The target is a limonene-1,2-epoxide hydrolase family protein from Sphingomonas.

Target sequence: MGAEETVLAFVAAWNALDQERIHALMADDIFYHNMPLKPVHGREAVKAHLDGWPVDACEWAVINIATKGNVVLTERVDRFVRGEDRITVPVMGAFEVADGRIVQWRDYFDMGALKPELR

Starting minibinder sequence: MTVRELLEELRRLAERLPKSGFIENIRESLEDIGERYDDDDEALIRFIRFFIHMFRSRVEEQERAQ

Co-folded model of the target and the binder:
Amino acid sequence: MGAEETVLAFVAAWNALDQERIHALMADDIFYHNMPLKPVHGREAVKAHLDGWPVDACEWAVINIATKGNVVLTERVDRFVRGEDRITVPVMGAFEVADGRIVQWRDYFDMGALKPELR
Amino acid sequence: MTVRELLEELRRLAERLPKSGFIENIRESLEDIGERYDDDDEALIRFIRFFIHMFRSRVEEQERAQ
């Protein structure tokens, strides 16, 4: 599976909340970095980190995608639902894929743009 | 509230939750950022408030399950 197909499958797995598929698309040594926060290394650690904030739904919309070799760049708007909270995050993602699995996942976003839409 | 005051509140909420790599990653990241930004940085204040809300929600869920 090509690099772009791998990343689109990853986004689709998140939109379906298919945890088994999300995990299977990560390399054992994946590097995950939400740029304002500290990076997380390794599939087990990334799974534990992501499980720390379970959501009821995801709607990750890919606006633009570009691929060069094994590198995939995405412009997205990621929406999350958790209870009454609705969170919308405009994000630029950079992925590196090897052997149909994500080895690098870096999300760039504006700290000031994050706020829950409460009430 | 100032960045420093918000980080103190975040720490207090974290102490009420089971230890996890997720909670520690967030707390450490925000403490590091707080050392580099002004105490009244609006974007950082919003960012920390987002995580305070998240931690507080987790504490409330835990207390309801008891």

All structures and binding outcomes here are computed predictions, not experimental measurements.

## Trial 1

Tyrosine in place of Glu28, glutamine in place of Ser57 and leucine in place of Glu61 in the binder are predicted to weaken binding greatly. No reliable pose emerges. Glu28 normally rests against target Lys38 and Glu61 forms a salt bridge with target Arg82, so removing both negative charges may be responsible.

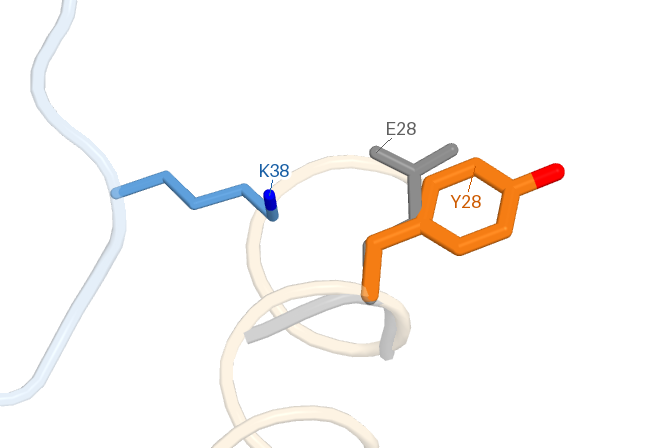
Tyrosine in place of Glu28 near target Lys38, laid onto the earlier pose, with the old side chain gray, the new one orange and the target blue. Each close-up shows one of several predicted models, with close polar atoms joined by dashes; the text goes by what most predictions agree on, which may be fewer bonds.

## Trial 2

The variant with glutamine in place of Phe50, arginine in place of Met54 and glutamine in place of Arg58 should bind far less tightly than the running best. Its placement is uncertain. Phe50 and Met54 both lie against target Trp53, and Phe50 also meets target Ile87, Leu114 and Pro116. Polar replacements probably suit this nonpolar surface poorly.

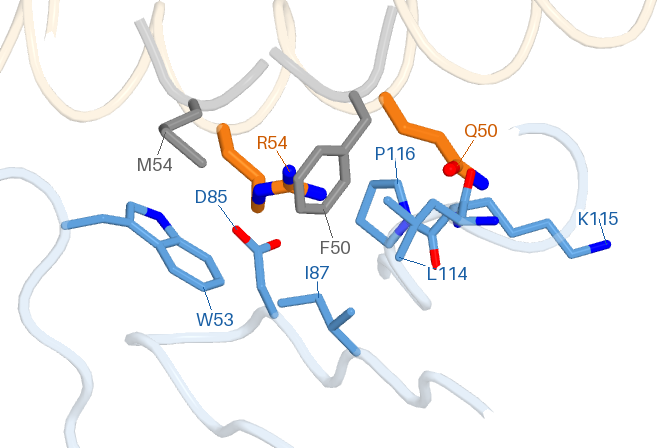
Glutamine in place of Phe50 and arginine in place of Met54, laid onto the earlier pose near target Trp53, Ile87 and Leu114.

## Trial 3

Leucine in place of Phe22, with histidine in place of Arg58, gives a predicted loss of affinity. Leu22 keeps the contacts with target His49, Gly52 and Trp53, though a smaller side chain may cover them less well. His58 lacks the arginine's hydrogen bond to the target's Gly52 backbone. Elsewhere, binder Phe55 reaches target Trp53, while binder Ile26 leaves target Leu37.

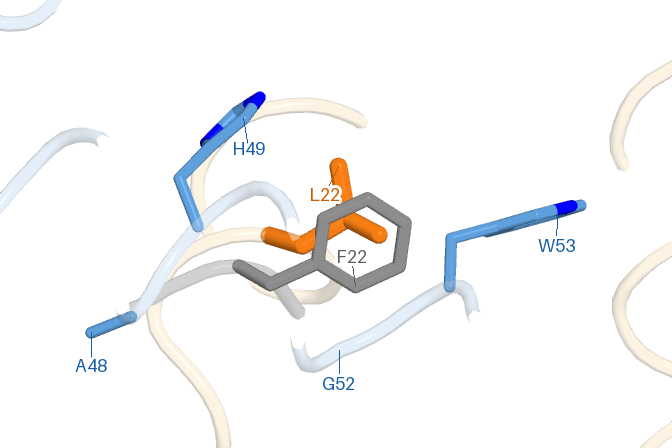
Leucine in place of Phe22 beside target His49, Gly52 and Trp53.

## Trial 4

With isoleucine in place of Tyr37 and tyrosine in place of Phe50, the binder is expected to underperform the running best. The loop residue Ile37 cannot maintain the tyrosine's contact with target Met111. Tyr50 loses target Trp53 and brings a hydroxyl to nonpolar neighbors. Either change could account for the loss.

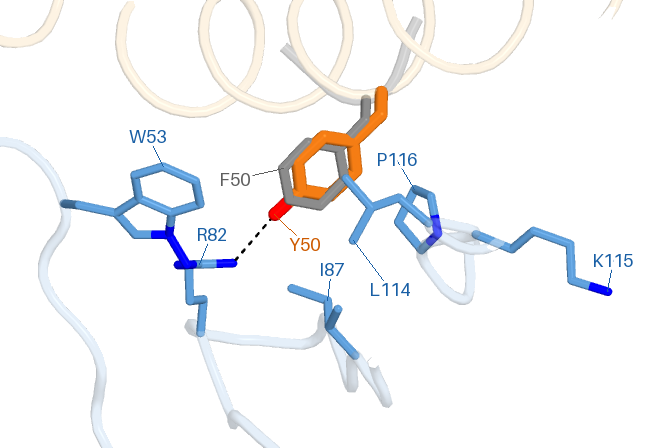
Tyrosine in place of Phe50 near target Trp53, Ile87, Leu114 and Pro116.

## Trial 5

Threonine in place of Ser29, tyrosine in place of Leu44 and leucine in place of Phe47 sharply weaken predicted binding. The model cannot place this binder with confidence. Phe47 normally sits among target Pro36, Leu37, Phe109, Met111 and Leu114, a hydrophobic patch that leucine may underfill. Threonine could also disturb the hydrogen bond from Ser29 to the target's Lys38 backbone.

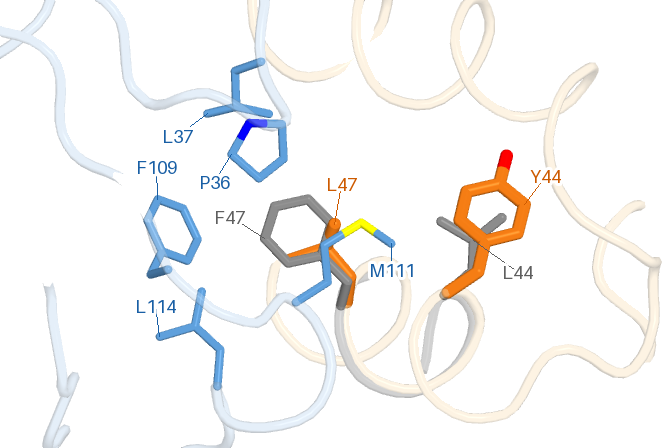
Leucine in place of Phe47 and tyrosine in place of Leu44, laid onto the earlier pose near target Leu37, Phe109 and Met111.

## Trial 6

The variant with valine in place of Phe22, alanine in place of Ile26 and glutamine in place of Ala43 should bind less tightly than the running best. Val22 retains the ring's partners, but Ala26 no longer holds target Leu37, and Gln43 only brushes the surface. Shrinking two nonpolar side chains on helix 2 probably costs more than a new contact between binder Phe51 and target Trp53 returns.

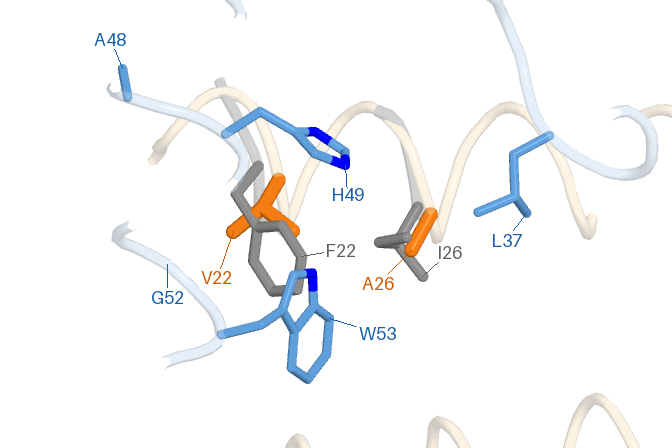
Valine in place of Phe22 and alanine in place of Ile26 near target Leu37, His49 and Trp53.

## Trial 7

Proline in place of Gly21, with arginine in place of Ser57, brings a predicted gain in affinity. Where serine hardly reaches the target, the long, positive Arg57 of helix 3 forms salt bridges with target Glu84 and Asp85. This is the likelier cause, although Pro21 lightly touches target Ala48 and His49 and may stiffen helix 2. Both substitutions enter the running best.

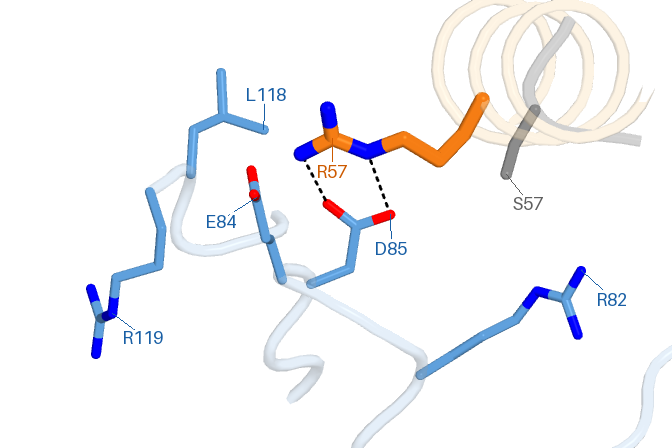
Arginine in place of Ser57 beside target Glu84 and Asp85.

## Trial 8

With methionine in place of Phe47 and tyrosine in place of both Phe50 and Phe51, the binder is predicted to fall far short of the running best. No dependable pose results. Losing one ring and adding hydroxyls to two others plausibly spoils the face of helix 3 that meets target Leu37, Ile87 and Leu114.

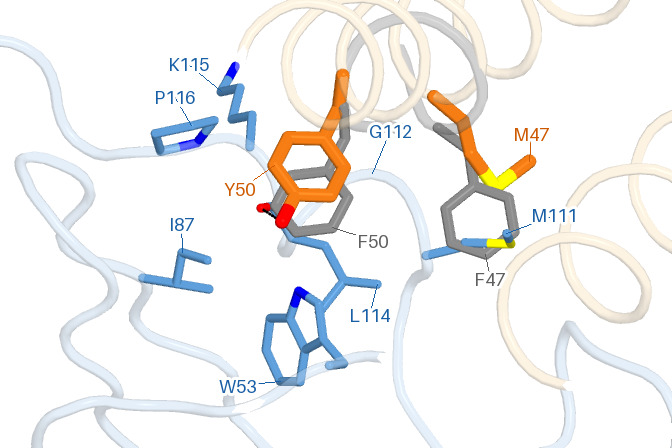
Tyrosine in place of Phe50 and methionine in place of Phe47 near target Ile87, Met111 and Leu114.

## Trial 9

Threonine in place of Ile23, tyrosine in place of Phe47 and glutamate in place of Arg57 are predicted to weaken binding greatly. Glu57 pairs with target Arg119 but gives up the arginine's salt bridges and sits near target Asp85, which should repel it. Tyr47 loses target Leu37, and binder His53 loses target Pro116. Position 23 makes no lasting target contact in either form.

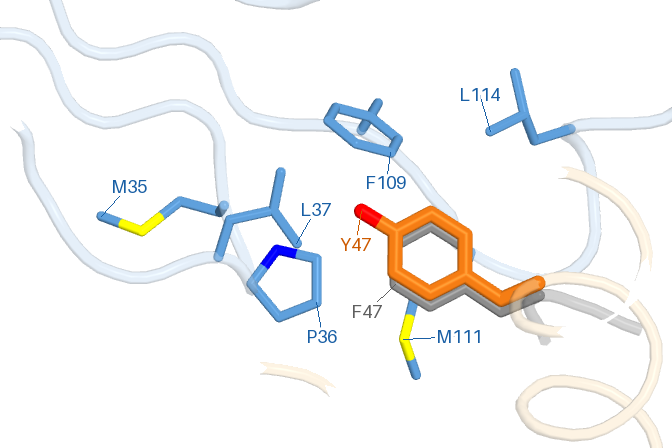
Tyrosine in place of Phe47 among target Pro36, Leu37, Phe109, Met111 and Leu114.

## Trial 10

The variant with methionine in place of Leu30 and proline in place of Met54 should bind much less tightly than the running best. Its pose is unresolved. Leu30 has no stable target contact, whereas Met54 rests on target Trp53. Proline lacks a backbone amide hydrogen and probably distorts helix 3 here.

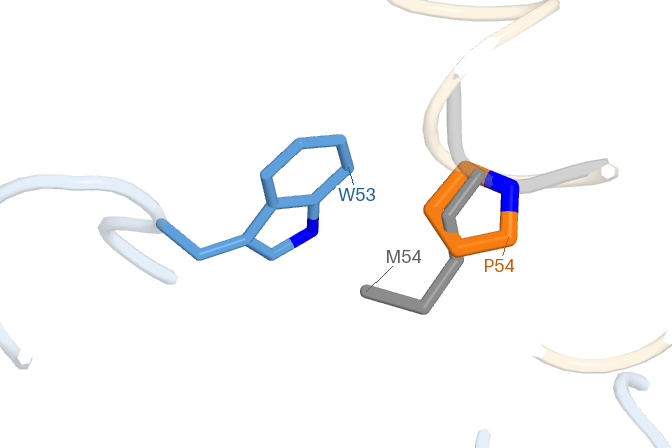
Proline in place of Met54, laid onto the earlier pose beside target Trp53.

## Trial 11

Valine in place of Met54, with leucine in place of Arg58, yields a predicted gain in affinity. Val54 preserves the contact with target Trp53. Leu58 gives up the hydrogen bond to the target's Gly52 backbone but removes a positive charge near target Arg82. Relief of that repulsion may help, though it cannot be the whole story, since earlier variants without Arg58 fare worse. Both substitutions are carried forward.

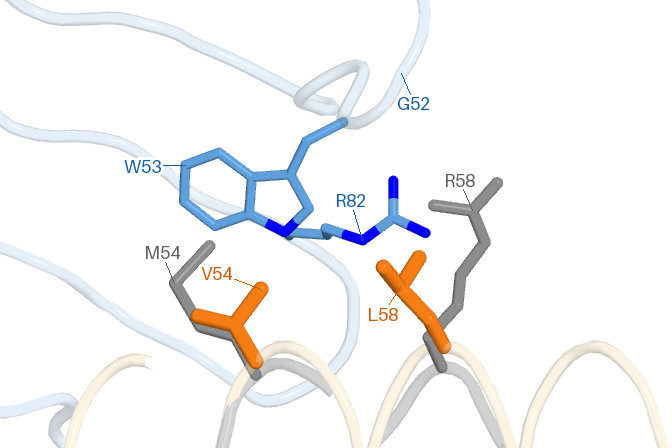
Leucine in place of Arg58 and valine in place of Met54 near target Gly52, Trp53 and Arg82.

## Trial 12

With arginine in place of Phe50 and proline in place of Glu61, the binder is expected to perform far below the running best. No trustworthy pose is found. Arginine puts a charge where the ring meets target Ile87, Leu114 and Pro116, while proline removes the salt bridge to target Arg82 and may bend the helix.

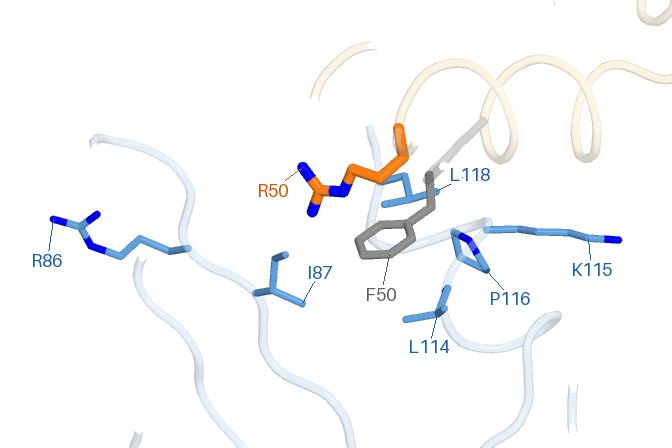
Arginine in place of Phe50 near target Ile87, Leu114 and Pro116.

## Trial 13

Tyrosine in place of Leu30 and histidine in place of Phe47 weaken predicted binding. His47 hydrogen-bonds to the target's Met111 backbone but abandons the rest of the hydrophobic patch. Tyr30 settles against target Leu37, apparently without making up the difference.

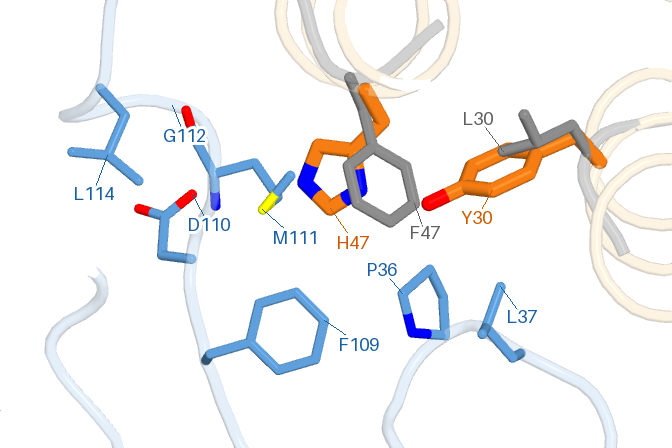
Histidine in place of Phe47 and tyrosine in place of Leu30 near target Leu37, Phe109 and Met111.

## Trial 14

The variant with valine in place of Arg57 and arginine in place of Glu61 should bind far less tightly than the running best. The salt bridges to target Glu84, Asp85 and Arg82 all disappear. Arg61 finds target Asp56 and binder Phe50 touches target Trp53, but these seem poor compensation.

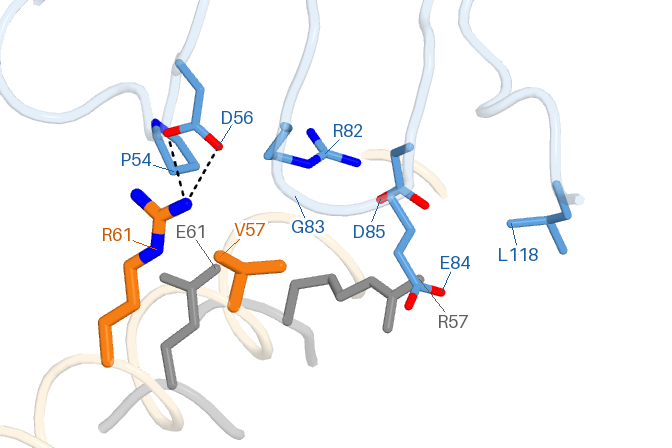
Valine in place of Arg57 and arginine in place of Glu61 near target Asp56, Arg82, Glu84 and Asp85.

## Trial 15

Arginine in place of Pro18, leucine in place of Ile33 and glutamate in place of Arg46 give a predicted gain in affinity. The contacts do not explain it. Arg18 has no persistent target partner, Leu33 only grazes target Pro36 and Met111, and Glu46 loses a hydrogen bond to the target's Gly112 backbone. All three join the running best.

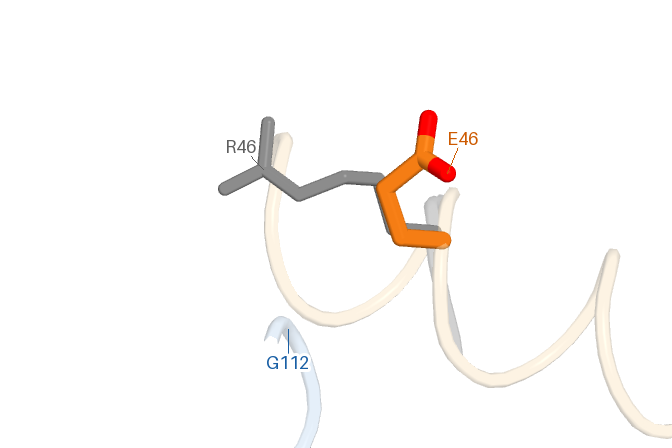
Glutamate in place of Arg46 beside target Gly112.

## Trial 16

With asparagine in place of Ser29 and proline in place of Glu46, the binder is predicted to trail the running best by a wide margin. Asn29 keeps the hydrogen bond to the target's Lys38 backbone, but binder Asn25 shifts its own to target His49, and binder Ile26 loses target Leu37. The larger residue may displace helix 2, and proline may strain helix 3.

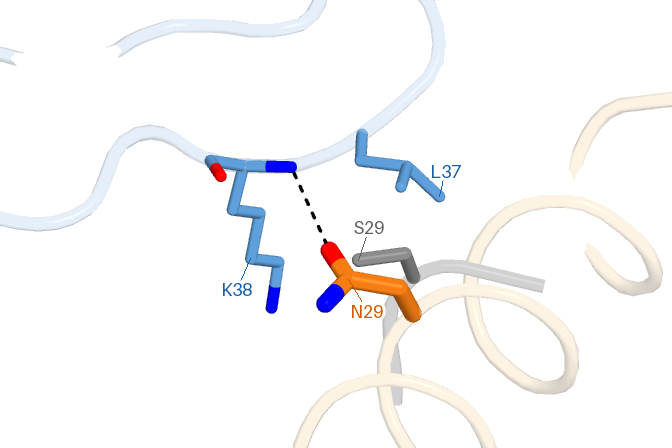
Asparagine in place of Ser29 beside target Leu37 and Lys38.

## Trial 17

Tyrosine in place of Asn25 and phenylalanine in place of Val54 are predicted to weaken binding. Both rings broaden the interface: Tyr25 adds target Leu37 and Val40, and Phe54 adds target Asp85, Ile87 and Pro116. Binder Glu46 also pairs with target Lys115. Yet binder Ile26 again leaves target Leu37, suggesting that the added bulk disturbs the existing fit.

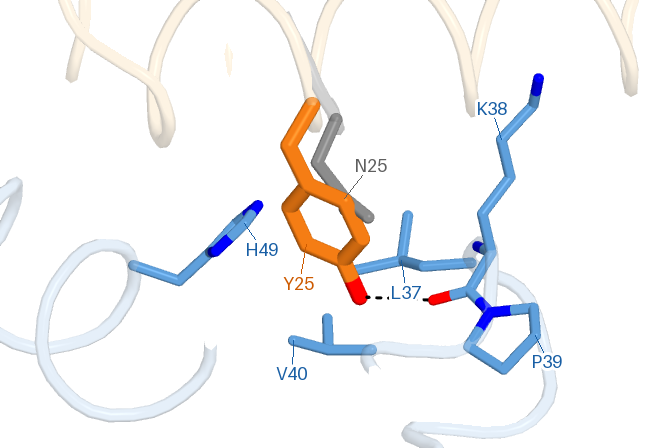
Tyrosine in place of Asn25 near target Leu37, Lys38, Val40 and His49.

## The final design

The best design overall comes from trial 15 and carries Arg18, Pro21, Leu33, Glu46, Val54, Arg57 and Leu58. Its interface is modelled with confidence, and it is predicted to bind far better than the starting binder.

Final sequence: MTVRELLEELRRLAERLRKSPFIENIRESLEDLGERYDDDDEALIEFIRFFIHVFRRLVEEQERAQ

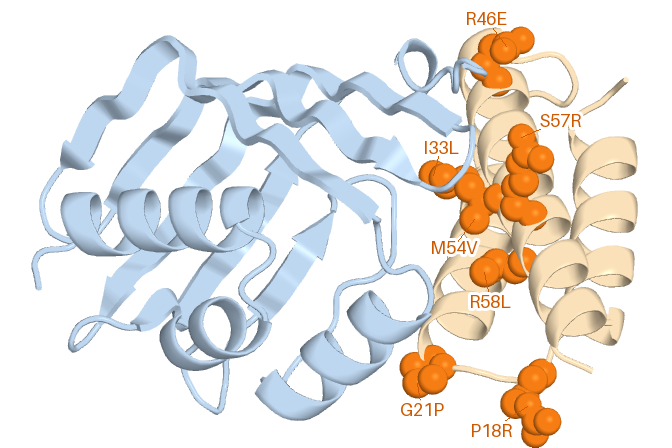
The final complex, with the target pale blue, the binder pale orange and side chains that differ from the start as orange spheres.

Because every trial combines substitutions, individual preferences remain inferences. The predictions favor a hydrophobic center on helix 3, with Phe47 in the patch around target Phe109 and Met111, Phe50 against target Ile87, Leu114 and Pro116, and a modest nonpolar residue such as Val54 on target Trp53. On helix 2, they favor Phe22 against target His49 and Trp53, Ile26 on target Leu37, and the small, polar Asn25 and Ser29 bonding to the target's Lys38 backbone.

At the edges, the favored design matches charges: binder Arg57 with target Glu84 and Asp85, binder Glu61 with target Arg82, and binder Asp32 with target Lys38. The predictions argue against smaller or more polar residues at binder positions 47 and 50, prolines within helix 3, charge reversals at 57 and 61, and extra bulk that draws Ile26 away from target Leu37.